Scientist: The target is an M48 family peptidase from Chloroflexota: MKTSSPLTIRIHRQNRRSMVMKKTPVGLVVFIPQWMSPNSKQVRDFIEQGIAQLGTPQIGSAPVSTPNDLRKLLRQWAKVMDVKPGRVTFREMYRKWGSCSSRGNITLNTALLNVDRRLAEYIIVHELAHLRIFNHSKEFKALLDTVMPDWRARESELDTLINGQMQPD

The starting binder is: DDDDDEEPLLKIDTEGNKMTIKIGNKKITKTFKSPKETQELLEKIMRYILKDHPWEIEKDDSDPKNPKIRVRVFKLQR

Predicted starting complex, target first:
């Protein structure tokens, strides 16, 4: 008997006066002043307010890939696409799945470790395409059409996950 | 490509019975009968918006008699 994936809530103390929370693909990240306890009523009430504004996440908290799995996949696609990426790192990001720097270094969101490999593969190809085409022009989309013809379907599936739409029982 | 400096699509600030909404260069300020009405409208707006967008919520209650809530709604990016 399986239920919806649990929310991931991470709390960080920082040098600040206010509490902030940000939606992530798998739940919430929360920043609080250093003098507040994560277990205080004040922090708990704030987090509950944010949870009330979330749908049920479609992305589980348990990884389905390792970083090495995705690095291997990225290297394979780089060869197919005839591009040479720089350093590949994983980072928690709040509003994007990945990025490609002007030097060709690729950062992948750690949330991709929890996502179906087909969808993570799309993000990898998308960031590798930026090694050839900086913007999301017609040429960029034509490159994606060539290397991964179903990329729009994969993008739509990812958008559904991050928007938190629920499937009612 | 810097998500910490991204300009929000929508900014909503509340303080007491006052709500300020900013969209682009346009700013609307509305005063309500009570803080409860202000909070109720904020919650309704968030339910409509949060379906399609990333968001951040900040609460500054350093003055417990006058808490401030800031909501920022962003464009979805890859």

Colleague: Every structure and binding outcome here is a prediction from a modeled complex, not a measurement.

Scientist: How does mutating K to Y at binder position 59 rank against the starting design, our reference?

Colleague: Below it, by prediction. Either residue makes backbone hydrogen bonds with target M19 and rests against M19 and F46. Other contacts shift both ways, leaving no clear explanation.

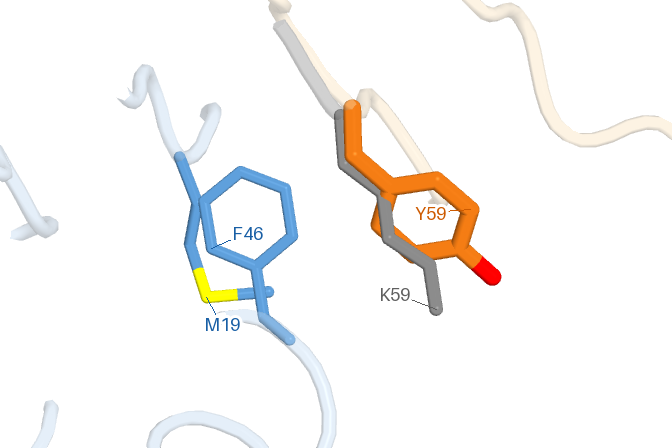
K to Y at position 59 near target M19 and F46, with the old side chain gray, the new orange and target residues blue. In every panel, a dashed line is a polar contact in that particular model; some don't hold up in repeat predictions, and the text doesn't count them.

Scientist: Does R to F at position 78 gain binding?

Colleague: No, predicted binding is neutral. The binder's last residue trades a salt bridge with target E155 for broader packing, including W97, I123 and L158. The gains and losses may cancel.

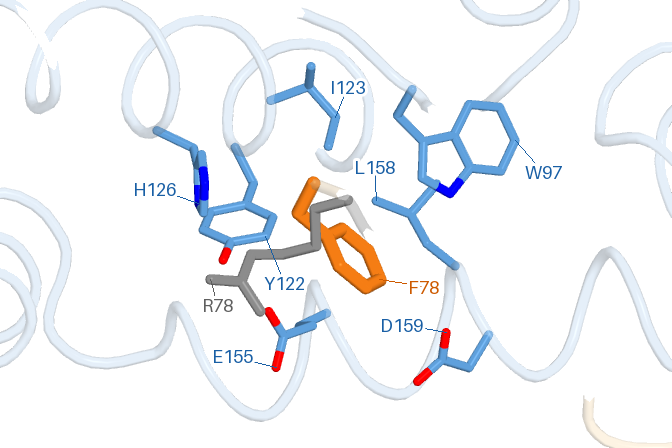
R to F at position 78, with target W97, I123, E155 and L158.

Scientist: Which way does affinity move with L to V at position 50, E to R at 56 and E to F at 58?

Colleague: Sharply downward in the prediction, with no reliable placement of the binder. Binder L50 had touched target Q53, E58 had hydrogen-bonded to S18, and E56 had formed salt bridges with K22 and R95. Reversing that charge is a plausible cause, but it isn't isolated.

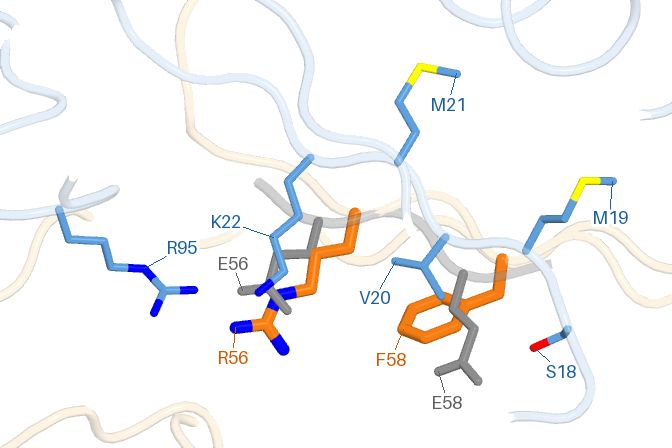
E to R at position 56 and E to F at 58, with target S18, K22 and R95.

Scientist: Would binding stay the same with D to E at position 3, S to T at 62 and R to F at 78?

Colleague: Yes, about the same, as modeled. Binder E3 adds hydrogen bonds to the target's Y94–K96 backbone and F78 again swaps a salt bridge for packing, while T62 loses the hydrogen bond to target R17.

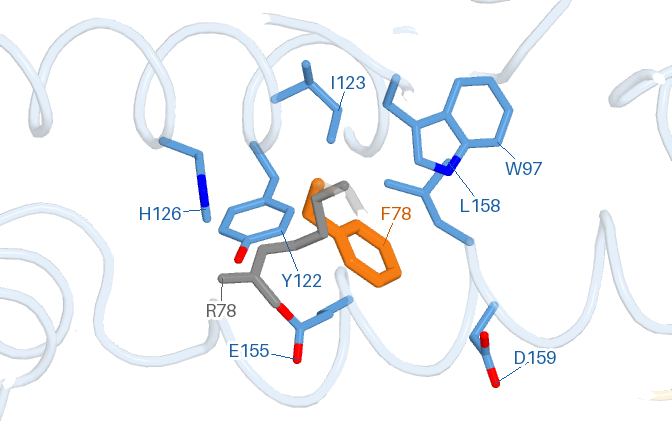
R to F at position 78, with target W97, I123, H126 and L158.

Scientist: Where does H to Y at position 53 rank?

Colleague: Above the reference in predicted binding, so it becomes the new reference. The histidine only grazed target K23 and N163, whereas the tyrosine's backbone hydrogen-bonds to K23. The ring may help indirectly by settling this binder loop.

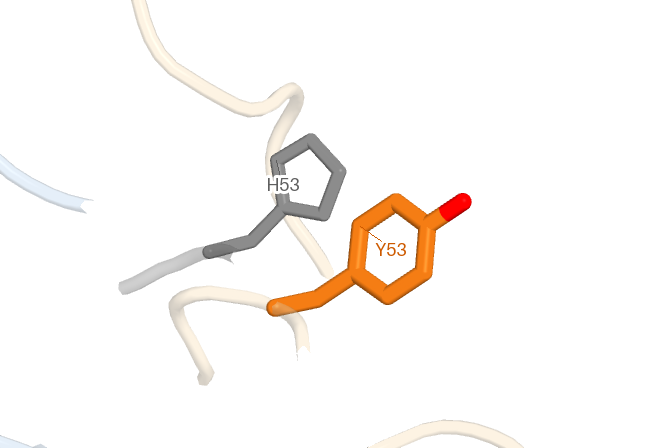
H to Y at position 53, with no target residue close enough to draw.

Scientist: Is there a gain from D to E at position 3, P to I at 54 and R to F at 78?

Colleague: Yes, a predicted gain, and all three carry forward. Binder E3 loses steady contact, and I54 lies against target R95 as the proline did. In the outgoing reference, R78 merely brushes target H136, while F78 nestles among W97, Y122, I123 and L158. That burial may help, though this mutation was neutral earlier. Isoleucine could also suit the binder's strand better than proline, so the credit stays shared.

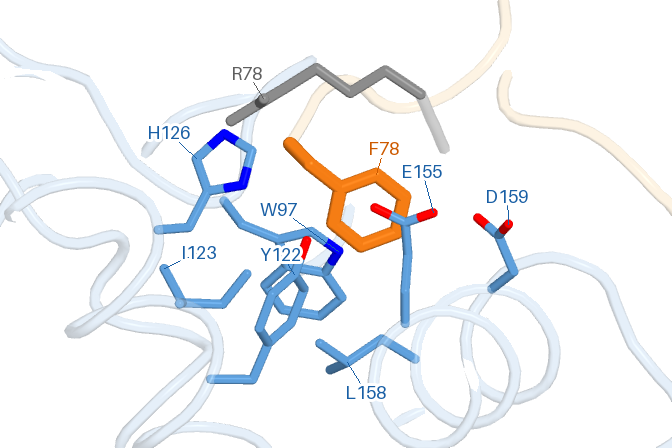
R to F at position 78, with the old binder laid onto the new pose near target W97, Y122, I123 and L158.

Scientist: How does affinity shift with K to T at position 27, K to Y at 59 and L to M at 76?

Colleague: Predicted affinity hardly moves, so the reference stays. Binder position 27 has no lasting contact either way, and Y59 adds packing on target M19. M76 loses target I162 but keeps P25 and R95–W97. The earlier cost of Y59 is absent or offset here.

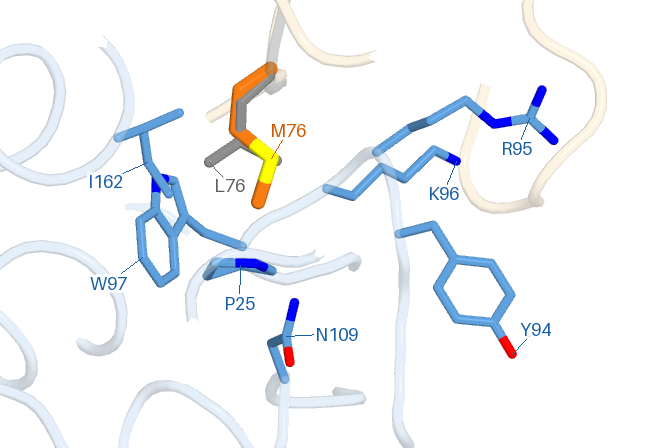
L to M at position 76, with target P25, R95–W97 and I162.

Scientist: If F to Y at position 74 were the only difference, would binding hold?

Colleague: Yes, it is predicted to stay level. The ring still lies against target R95 and adds a hydrogen bond to it, while binder D61 loses its bond to target Q42.

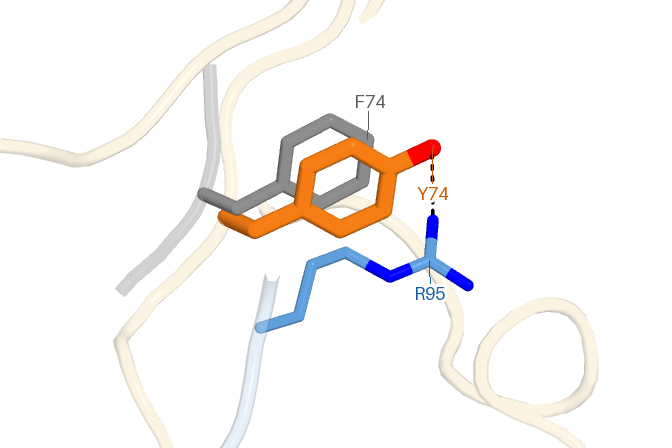
F to Y at position 74, with target R95.

Scientist: How would you rank D to E at position 2, E to I at 56 and I to A at 57?

Colleague: Far below the reference, by prediction. Binder E2 just skims target R91. I56 cannot form the salt bridges to target K22 and R95, and A57 keeps its backbone pairing with M21 but no longer reaches F46. Either loss could matter.

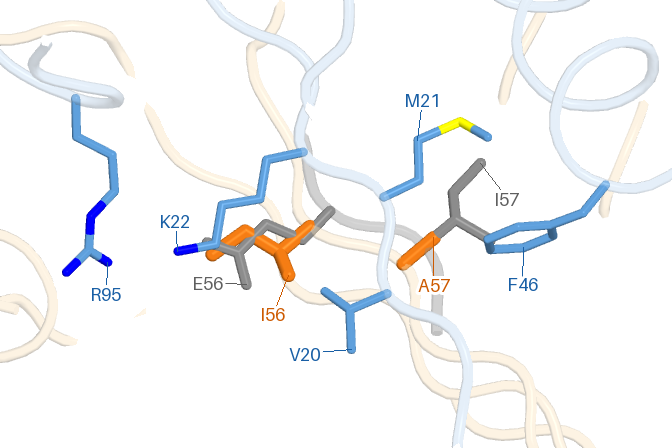
E to I at position 56 and I to A at 57, with target M21, K22, F46 and R95.

Scientist: Does F to H at position 74 gain binding?

Colleague: No, it is predicted to lose binding. Like tyrosine, histidine packs against target R95 and hydrogen-bonds to it, so the contacts don't explain the difference. Perhaps a larger, less polar ring suits this spot.

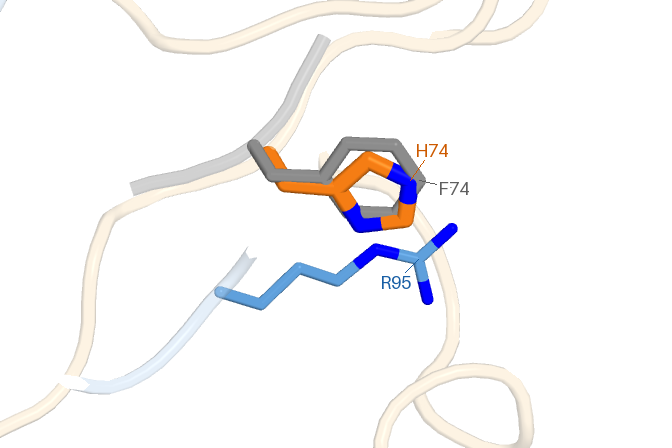
F to H at position 74, with target R95.

Scientist: Which direction for D to E at position 2, E to R at 56 and I to V at 57?

Colleague: Steeply downward in predicted affinity. Binder E2 stays unengaged, and V57 retains target M21 and F46. R56, however, replaces the salt bridges with a positive charge near target R16 and K22, making repulsion a likely contributor.

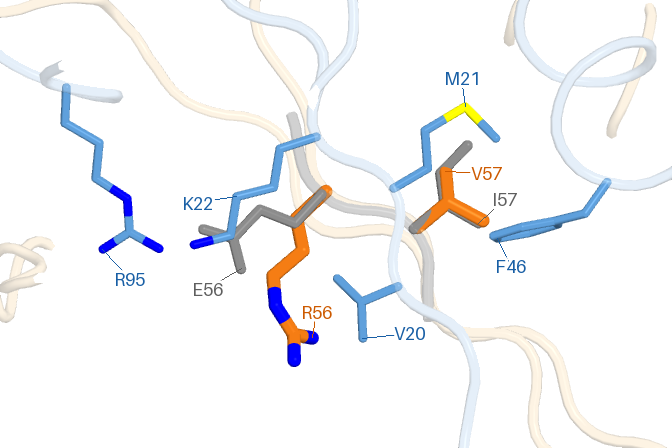
E to R at position 56 and I to V at 57, with target M21, K22, F46 and R95.

Scientist: Would binding be unchanged with Y to N at position 53, L to M at 76 and F to Y at 78?

Colleague: Yes, roughly, in the prediction. Binder N53 gives up the bond to target K23, and M76 loses I162. Y78 keeps the ring's packing and hydrogen-bonds to target D159 and the E155 backbone, possibly compensating.

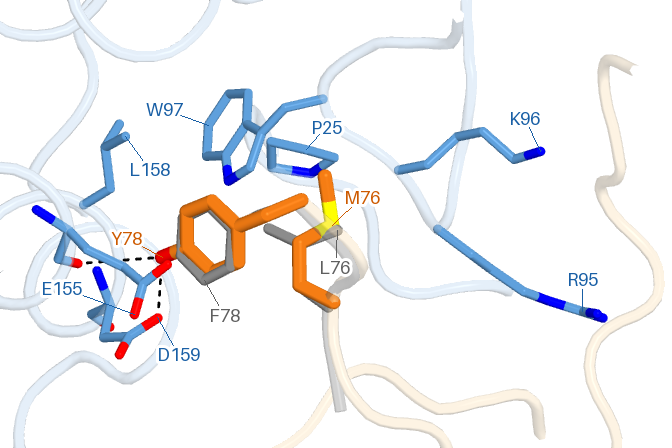
F to Y at position 78 and L to M at 76, with target P25, W97, E155 and D159.

Scientist: Where do D to E at position 1, D to E at 61 and F to I at 78 rank together?

Colleague: Below the reference, as computed. Binder E1 hardly reaches the target, and E61 preserves the bond to target Q42. The smaller I78 loses target W97, L158 and D159, suggesting an underfilled pocket.

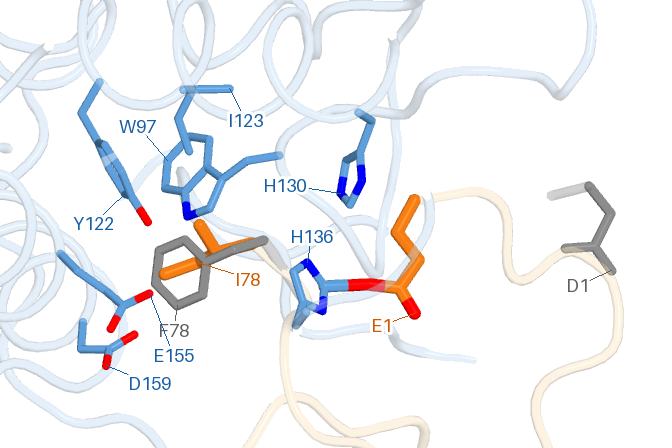
F to I at position 78 and D to E at 1, with target W97, Y122, I123 and E155.

Scientist: Is binding gained with D to E at position 4, E to L at 6 and F to Q at 78?

Colleague: No, a loss is predicted. Binder E4 remains marginal, and L6 gains packing on target R95 and K96. Q78 hydrogen-bonds to target E155 but loses W97, L158 and D159, so a polar bond may not replace the ring.

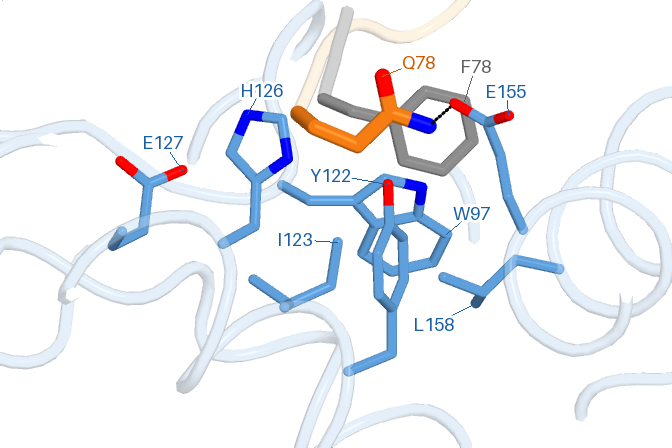
F to Q at position 78, with target W97, E155 and L158.

Scientist: Which way does affinity go with K to W at position 59, S to Q at 62 and F to K at 78?

Colleague: Far downward by prediction, and the binding pose is uncertain. Binder K59 had rested on target F46, S62 had grazed R17, and F78 had filled the pocket by W97. Added bulk at 59 or the lost ring at 78 might be responsible.

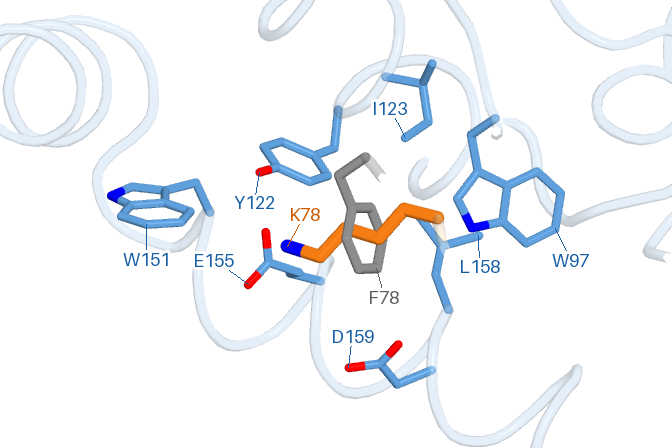
F to K at position 78, laid onto the earlier design's pose near target W97, I123 and L158.

Scientist: Would binding stay the same with D to Y at position 4, D to H at 61 and L to Y at 76?

Colleague: No, it is expected to decrease. Binder Y4 has no stable contact, and H61 loses the hydrogen bond to target Q42. Y76 adds bonds to target N109 and the K96 backbone, but extra contacts don't ensure a better design.

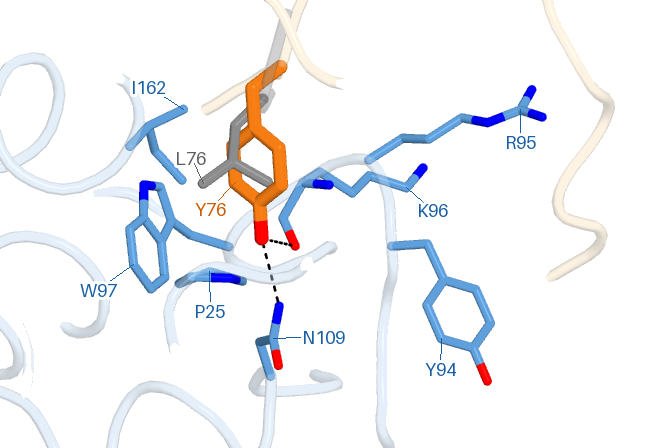
L to Y at position 76, with target K96, W97 and N109.

Scientist: Which design is best overall?

Colleague: The reference from step six, carrying E3, Y53, I54 and F78. It is predicted to bind better than the start, with a confidently modeled interface: DDEDDEEPLLKIDTEGNKMTIKIGNKKITKTFKSPKETQELLEKIMRYILKDYIWEIEKDDSDPKNPKIRVRVFKLQF

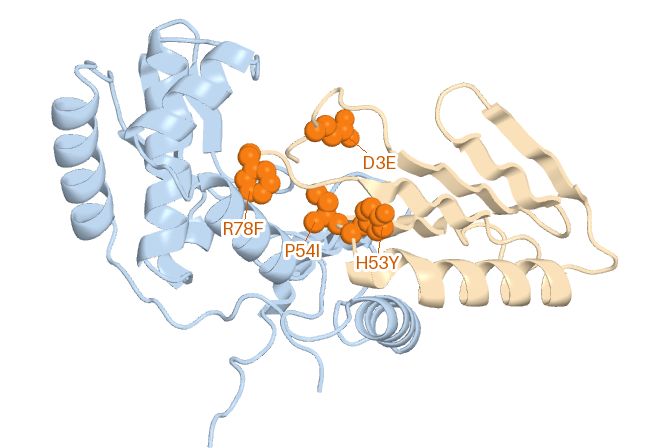
The final complex, with the target pale blue, the binder pale orange and side chains that differ from the start as orange spheres.

Scientist: What does this target want from a binder?

Colleague: The predictions favor a strand whose backbone pairs with target M19, M21 and K23 through binder K59, I57 and W55. They favor keeping W55 against target M21 and L28, a branched hydrophobic residue at 57 against F46, and an acid at 56 facing K22 and R95. Binder Y53 helps next to this strand, and E58 and D61 supply hydrogen bonds to target S18 and Q42.

At the binder's C-terminal end, they favor F or Y at 74 against target R95, L or M at 76 by P25 and W97, and F or Y at 78 among W97, Y122, I123 and L158.

They disfavor histidine at 74 and give no support to large rings at 59. Although the evidence comes from combined mutations, they also argue against nonaromatic replacements for F78 and especially against giving up the acid at 56.